Client: What surface of the target does this antibody Fv cover?

Consultant: The target is a BrnT family toxin from Alphaproteobacteria, and the Fv covers a charged loop, neighboring strands and the C-terminal helix. Every structure and outcome here is predicted, and none rests on a binding measurement.

Client: The target sequence is: MTFEWDGEKARANWAKHGVSFDLAEKFEFATALEYEDRDAIGEVRFVAVGLIGDRVYTMAYTERGEAVRVISLRYATRQEIRRYVENL

The starting Fv, our first baseline, is: VH: QVQLVQSGAEVKKPGASVKVSCKASGYNFLRYTINWVRQATGQGLEWMGWMVPNPGNTGYAQKFQGRVTMTRNTSISTAYMELSSLRSEDTAVYYCARSPIGGEEGDDGAFDVWGQGTTVTVSS VL: QSVLTQPPSVSAAPGQKVTISCSGSSSILGSSNVYWYQQLPGTAPKLLIYSNSNRPSGIPDRFSGSKSGTSATLGITGLQTGDEADYYCGTRVFNGKKISVFGGGTKLTVL

A model of the two together, with the target as the first chain:
Amino acid sequence: MTFEWDGEKARANWAKHGVSFDLAEKFEFATALEYEDRDAIGEVRFVAVGLIGDRVYTMAYTERGEAVRVISLRYATRQEIRRYVENL
Amino acid sequence: QVQLVQSGAEVKKPGASVKVSCKASGYNFLRYTINWVRQATGQGLEWMGWMVPNPGNTGYAQKFQGRVTMTRNTSISTAYMELSSLRSEDTAVYYCARSPIGGEEGDDGAFDVWGQGTTVTVSS
Amino acid sequence: QSVLTQPPSVSAAPGQKVTISCSGSSSILGSSNVYWYQQLPGTAPKLLIYSNSNRPSGIPDRFSGSKSGTSATLGITGLQTGDEADYYCGTRVFNGKKISVFGGGTKLTVL
């Protein structure tokens, strides 16, 4: 699995959330909750709520061939953590 | 009743390994992180690492990196801590404790349920 | 050596009030939550206070916590002889990775 992103989006994500897109490589997709982003136009967007280390993150991404294109990465909200834990 | 029940006391020689078990009951084992903390006689608490039961991620204190392995068997709701190359300084009571899985907002530093402790004595 | 500093001991008479401090650097306590644990003699630690000031179910309101800047305080009012214990503060910190740390502990004696 390979990851890619737009540099301006990575800088904006860091400024907004304090999270580096480099962490995407450590995201646990196998145990994540995933769903489609209903607001996306053109490309299909996905949201994954899952672990990096011992904490839950939320990744927004699209698929580009076999690559994951990261749009945003942030700590999960309390509600997202609750939903994630309830589905374990 | 939410509880963590640990295996019995161990006596080991220097250079050996010890594996302590921690069986969870009364809650969904997959929903909490397991932490390991030790305490030498008359000393304070020393955090060793965390393990997330699904999928089994770990993070170890630097002091124990390379000597500690934390695992679990989810089918029997049991966590394990193995410490190798034992020295007399490793003589302590070893505790498991659970904490909530965290994120931006959360209490993942709160160890709200502790096991009863397992005494490990390392002597020649 | 602990990154969280606690007094080694405190004492007070039954019925009195005592406070136990926990201090650290701004990089440690400036943005981290503080947790308090009671360890009665011969027993495992027990969570008293989480996220600076919250009490778990079953902890009486004579136990209180607060945090200001780089210092946190555990307050105990209406002291009882059964409060004689070691008290630890704890937090999670980033040091290349997220780790948990404890203070050195405070022995409370109830005279």

Numbering runs sequentially along each chain. What about changing heavy-chain leucine 30 to methionine and valine 52 to glutamate?

Consultant: Leu30 rests against target Leu88, and Val52 against target Asp54. The calculation strongly disfavors this design and finds no reliable pose. Glutamate may repel that aspartate.

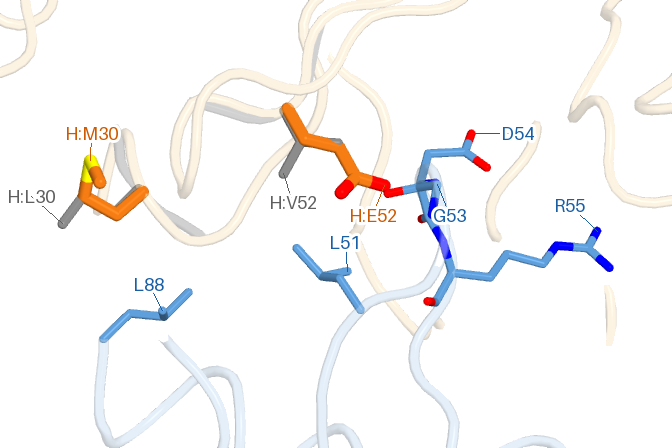
Heavy-chain Met30 and Glu52 overlaid near target Asp54 and Leu88, with old side chains gray, new ones orange and target residues blue. Only one of the repeated predictions is pictured each time, with dashes for its possible hydrogen bonds; some don't hold up in repeat predictions, and the text doesn't count them.

Client: And heavy-chain glycine 103 to tyrosine with aspartate 108 to proline?

Consultant: Gly103 grazes target Val56 and Ala76, among others; Asp108 forms a salt bridge with target Arg55. By the model, binding is far less likely, and the pose is uncertain. Crowding or the missing charge could be responsible.

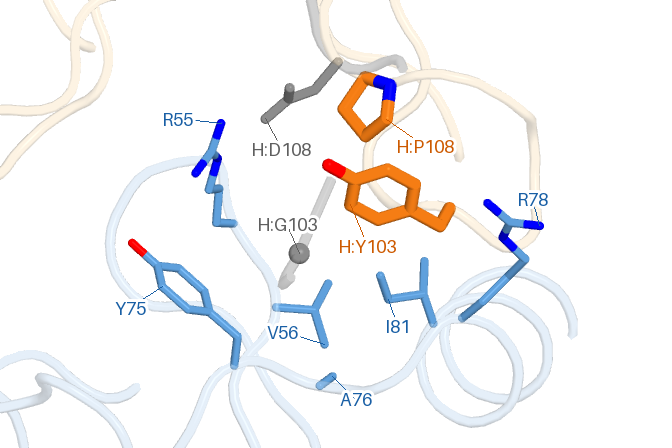
Heavy-chain Tyr103 and Pro108 overlaid near target Arg55 and Ala76.

Client: What of heavy-chain glutamate 104 to aspartate and aspartate 108 to threonine?

Consultant: Glu104 lies against target Tyr75, while Asp108 pairs with target Arg55. The design is heavily disfavored by the calculation, without a dependable pose. Both replacements at 108 remove its charge, hinting that the pairing matters.

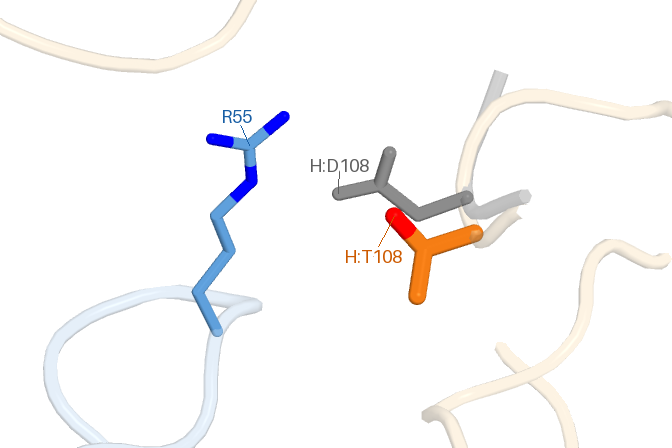
Heavy-chain Thr108 overlaid near target Arg55.

Client: Heavy-chain valine 52 to proline with glycine 102 to leucine?

Consultant: Val52 touches target Asp54, and Gly102 shares a backbone hydrogen bond with target Val56. The model finds binding much less likely and cannot place the Fv confidently. Proline may distort CDR-H2, or leucine may lack room.

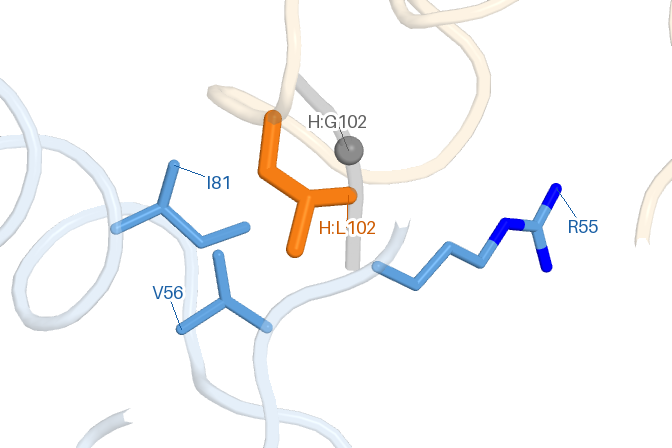
Heavy-chain Leu102 overlaid near target Arg55, Val56 and Ile81.

Client: How about heavy-chain isoleucine 101 to leucine and glutamate 104 to tyrosine?

Consultant: Ile101 skims the target's hydrophobic patch of Leu51, Val56, Ile81, Val85 and Leu88; Glu104 touches target Tyr75. The calculation has no real preference, so the baseline stays. Leu101 settles against target Val56, but Tyr104 makes only glancing contact and three hydrogen bonds disappear elsewhere, so gains and losses may cancel.

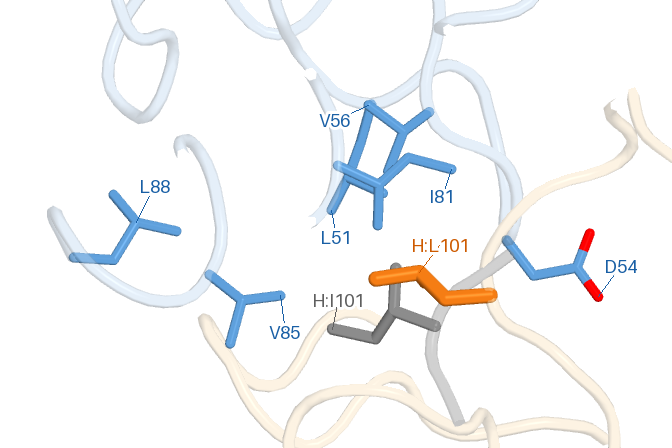
Heavy-chain Leu101 with target Leu51, Val56 and Ile81.

Client: Heavy-chain glycine 102 to tryptophan, plus light-chain lysine 98 to methionine?

Consultant: Gly102 bonds to the backbone of target Val56, and Lys98 lies against the like-charged target Arg55. This design is far less likely to bind, by the model. No clear pose emerges, plausibly because tryptophan blocks the close backbone approach.

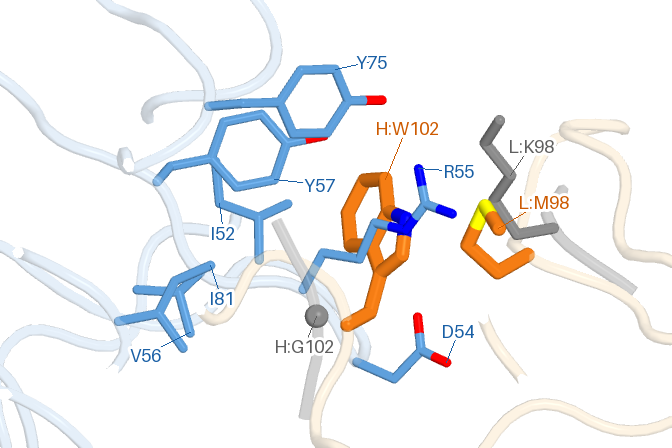
Heavy-chain Trp102 and light-chain Met98 overlaid near target Arg55 and Val56.

Client: And heavy-chain tryptophan 50 to glutamine with asparagine 54 to lysine?

Consultant: Trp50 covers target Gly53 and Asp54; Asn54 brushes target Leu51 and Leu88. The calculation sharply disfavors the pair, leaving the pose unresolved. Losing the broad ring or placing charge beside hydrophobic residues might explain it.

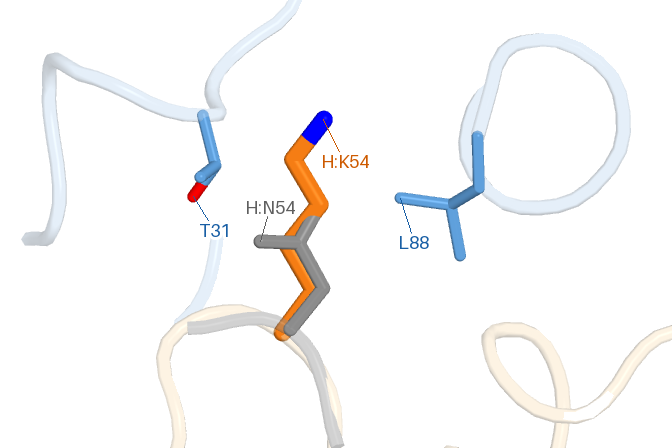
Heavy-chain Lys54 overlaid near target Thr31 and Leu88.

Client: Heavy-chain asparagine 57 to lysine and glycine 102 to phenylalanine?

Consultant: The originals hydrogen-bond to the target backbone at Gly53 and Val56, respectively. Binding is much less likely by the model, with no trustworthy pose. Bulk at 102 is again suspect, though never tested alone.

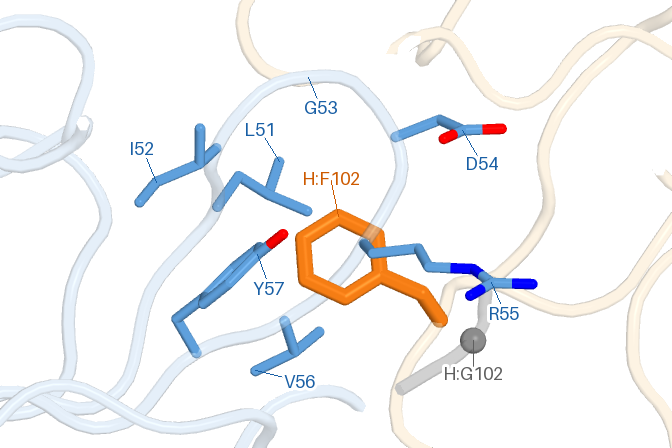
Heavy-chain Phe102 overlaid near target Leu51 through Tyr57.

Client: What about heavy-chain isoleucine 101 to leucine with light-chain lysine 98 to proline?

Consultant: Ile101 only skims the hydrophobic patch, and Lys98 adjoins target Arg55. This design is strongly favored by the calculation and becomes the baseline. The pose shifts: Leu101 contacts target Val56 and Ile81, with a backbone hydrogen bond to the former, while Pro98 meets target Gly53 and Asp54. Since the earlier leucine design is neutral, relief of charge repulsion at 98 may contribute, but neither edit is isolated.

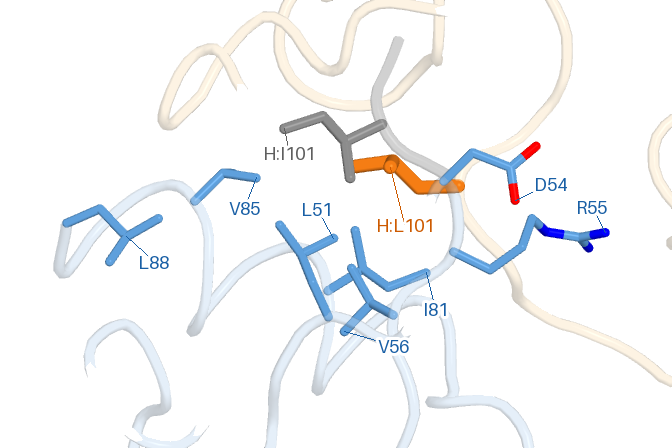
Heavy-chain Leu101 with target Val56, Ile81 and Val85.

Client: Heavy-chain arginine 31 to glutamate, with light-chain lysine 97 to threonine?

Consultant: Arg31 now presses against target Arg82, another positive charge; Lys97 has no consistent contact. By the model, the design is more likely to bind, and both edits carry forward. Glu31 forms a salt bridge with target Arg78 and touches target Ile81, probably trading repulsion for attraction.

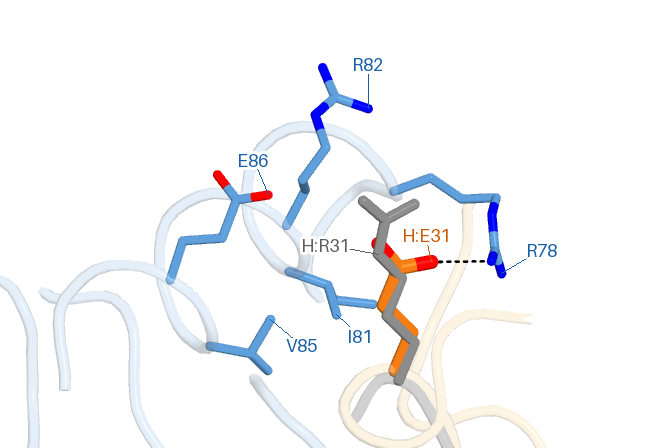
Heavy-chain Glu31 with target Arg78, Ile81 and Arg82.

Client: And heavy-chain valine 52 to leucine with leucine 101 to aspartate?

Consultant: Val52 contacts target Leu51 and Asp54; Leu101 contacts target Val56 and Ile81. The calculation strongly disfavors this and yields no convincing pose. Burying a charge in the hydrophobic patch is the likely cost.

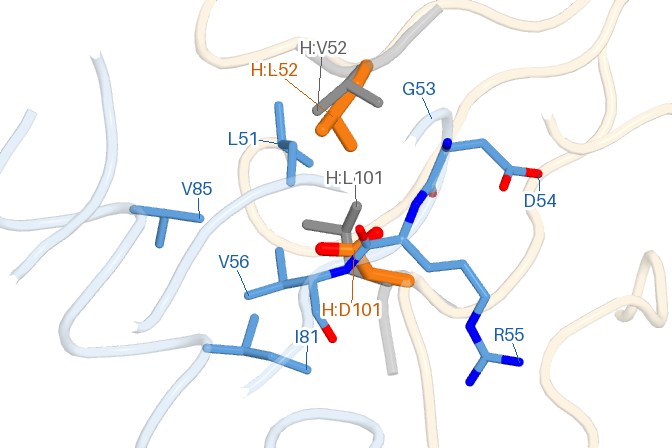
Heavy-chain Leu52 and Asp101 overlaid near target Leu51, Val56 and Ile81.

Client: Heavy-chain glutamate 31 to phenylalanine, also with valine 52 to leucine?

Consultant: Glu31 pairs with target Arg78, and Val52 meets target Leu51 and Asp54. The design is disfavored by the calculation. Phe31 lies along target Ile81, Arg82 and Val85, and Leu52 keeps valine's partners. Losing the charge at 31 may hurt, although heavy-chain Glu105 takes over the salt bridge; leucine could also fit less well.

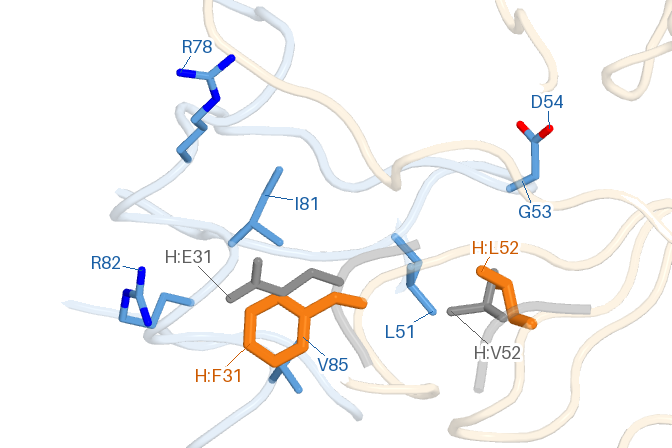
Heavy-chain Phe31 and Leu52 with target Leu51, Asp54 and Arg82.

Client: What of heavy-chain leucine 101 to tryptophan and light-chain proline 98 to arginine?

Consultant: Leu101 sits on target Val56 and Ile81, Pro98 on target Gly53 and Asp54. The model makes binding far less likely, with the pose in doubt. Tryptophan may be too large, and arginine may restore repulsion with target Arg55.

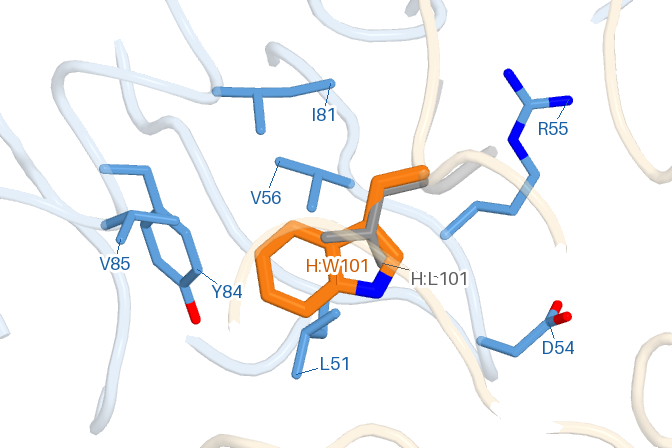
Heavy-chain Trp101 with target Val56, Ile81 and Tyr84.

Client: Heavy-chain glycine 102 to alanine and light-chain arginine 92 to tyrosine?

Consultant: Gly102 now just grazes target Arg55, Ala76 and Ile81, while Arg92 forms a salt bridge with target Asp54. The pair is heavily disfavored by the calculation and cannot be reliably placed. Tyrosine cannot replace that charge, and even alanine may disturb the loop.

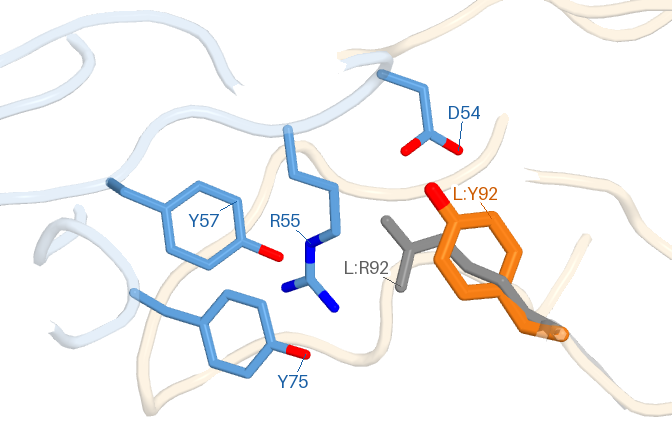
Light-chain Tyr92 overlaid near target Asp54 and Arg55.

Client: How about heavy-chain leucine 101 to glutamine and glutamate 104 to histidine?

Consultant: Leu101 contacts target Val56 and Ile81; Glu104 now brushes target Thr77. Binding is less likely, by the model. Gln101 keeps the backbone bond but loses packing with target Ile81, and His104 finds no steady partner. A polar side chain probably suits this patch less.

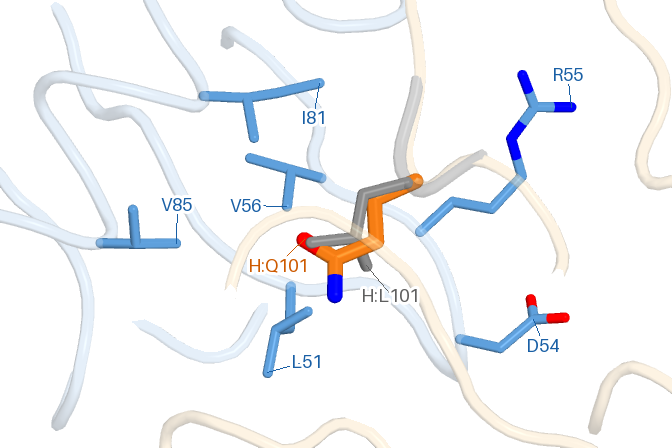
Heavy-chain Gln101 with target Val56 and Ile81.

Client: Heavy-chain asparagine 54 to valine with proline 55 to threonine?

Consultant: Asn54 rests on target Leu88, Pro55 on target Leu51. The calculation favors this design, making it the baseline. Val54 reaches both Val85 and Leu88 of the target, while Thr55 keeps proline's contact. Broader hydrophobic packing plausibly helps, though loop shape may too.

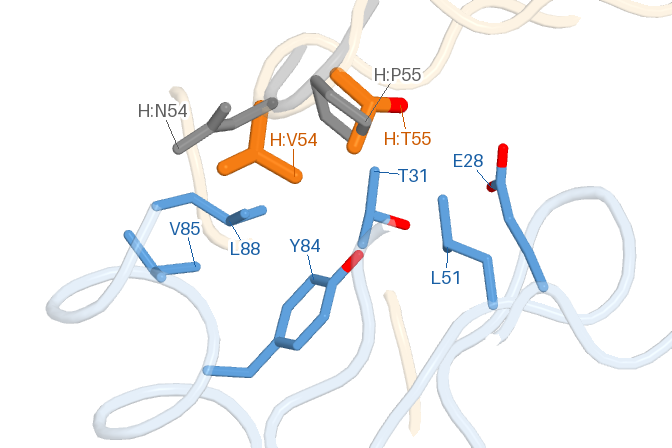
Heavy-chain Val54 and Thr55 with target Leu51, Val85 and Leu88.

Client: And light-chain serine 31 to threonine with phenylalanine 94 to tyrosine?

Consultant: Ser31 touches target Trp14, and Phe94 target Leu23 and Ile52. By the model, binding is about equally likely, so the baseline stands. Thr31 keeps its contact, and Tyr94 retains only target Leu23. Such conservative edits seem tolerated.

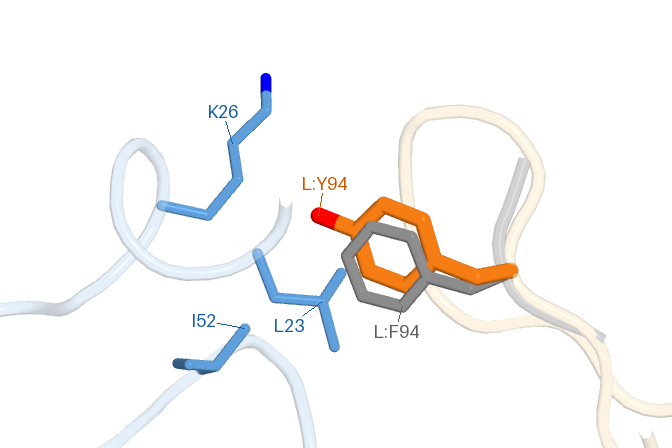
Light-chain Tyr94 with target Leu23, Lys26 and Ile52.

Client: Which design ranks highest overall?

Consultant: The one carrying heavy-chain Glu31, Val54, Thr55 and Leu101 with light-chain Thr97 and Pro98. The calculation strongly favors it over the start and predicts its interface confidently.

Its sequence is: VH: QVQLVQSGAEVKKPGASVKVSCKASGYNFLEYTINWVRQATGQGLEWMGWMVPVTGNTGYAQKFQGRVTMTRNTSISTAYMELSSLRSEDTAVYYCARSPLGGEEGDDGAFDVWGQGTTVTVSS VL: QSVLTQPPSVSAAPGQKVTISCSGSSSILGSSNVYWYQQLPGTAPKLLIYSNSNRPSGIPDRFSGSKSGTSATLGITGLQTGDEADYYCGTRVFNGTPISVFGGGTKLTVL

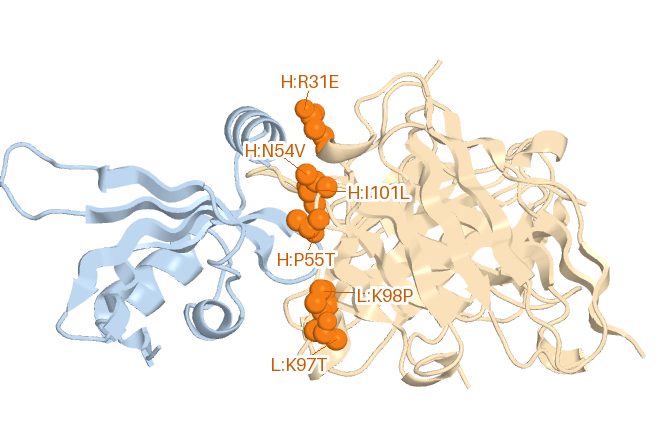
The whole final complex, target pale blue and binder pale orange, with side chains that differ from the start as orange spheres.

Client: So what does this target want from a binder?

Consultant: The predictions favor moderately sized hydrophobic side chains on its hydrophobic patch: heavy-chain Leu101 on target Val56 and Ile81, Val52 on target Leu51, and Val54 on target Val85 and Leu88. Heavy-chain Leu101 and Gly103 add backbone hydrogen bonds to target Val56 and Ala76.

At target Gly53 and Asp54, they favor cover from heavy-chain Trp50 and light-chain Pro98, with light-chain Arg92 supplying a salt bridge. An aromatic ring at light-chain 94 meets target Leu23. Glutamate seems to suit heavy-chain 31, beside the helix's arginines, although its salt bridge is absent from the final model.

As for what to avoid, the predictions lean against positive charge at heavy-chain 31 or light-chain 98, polar or oversized side chains at heavy-chain 101, and replacing heavy-chain Gly102, Gly103 or Asp108. Because the edits come in pairs, each of these preferences remains an inference.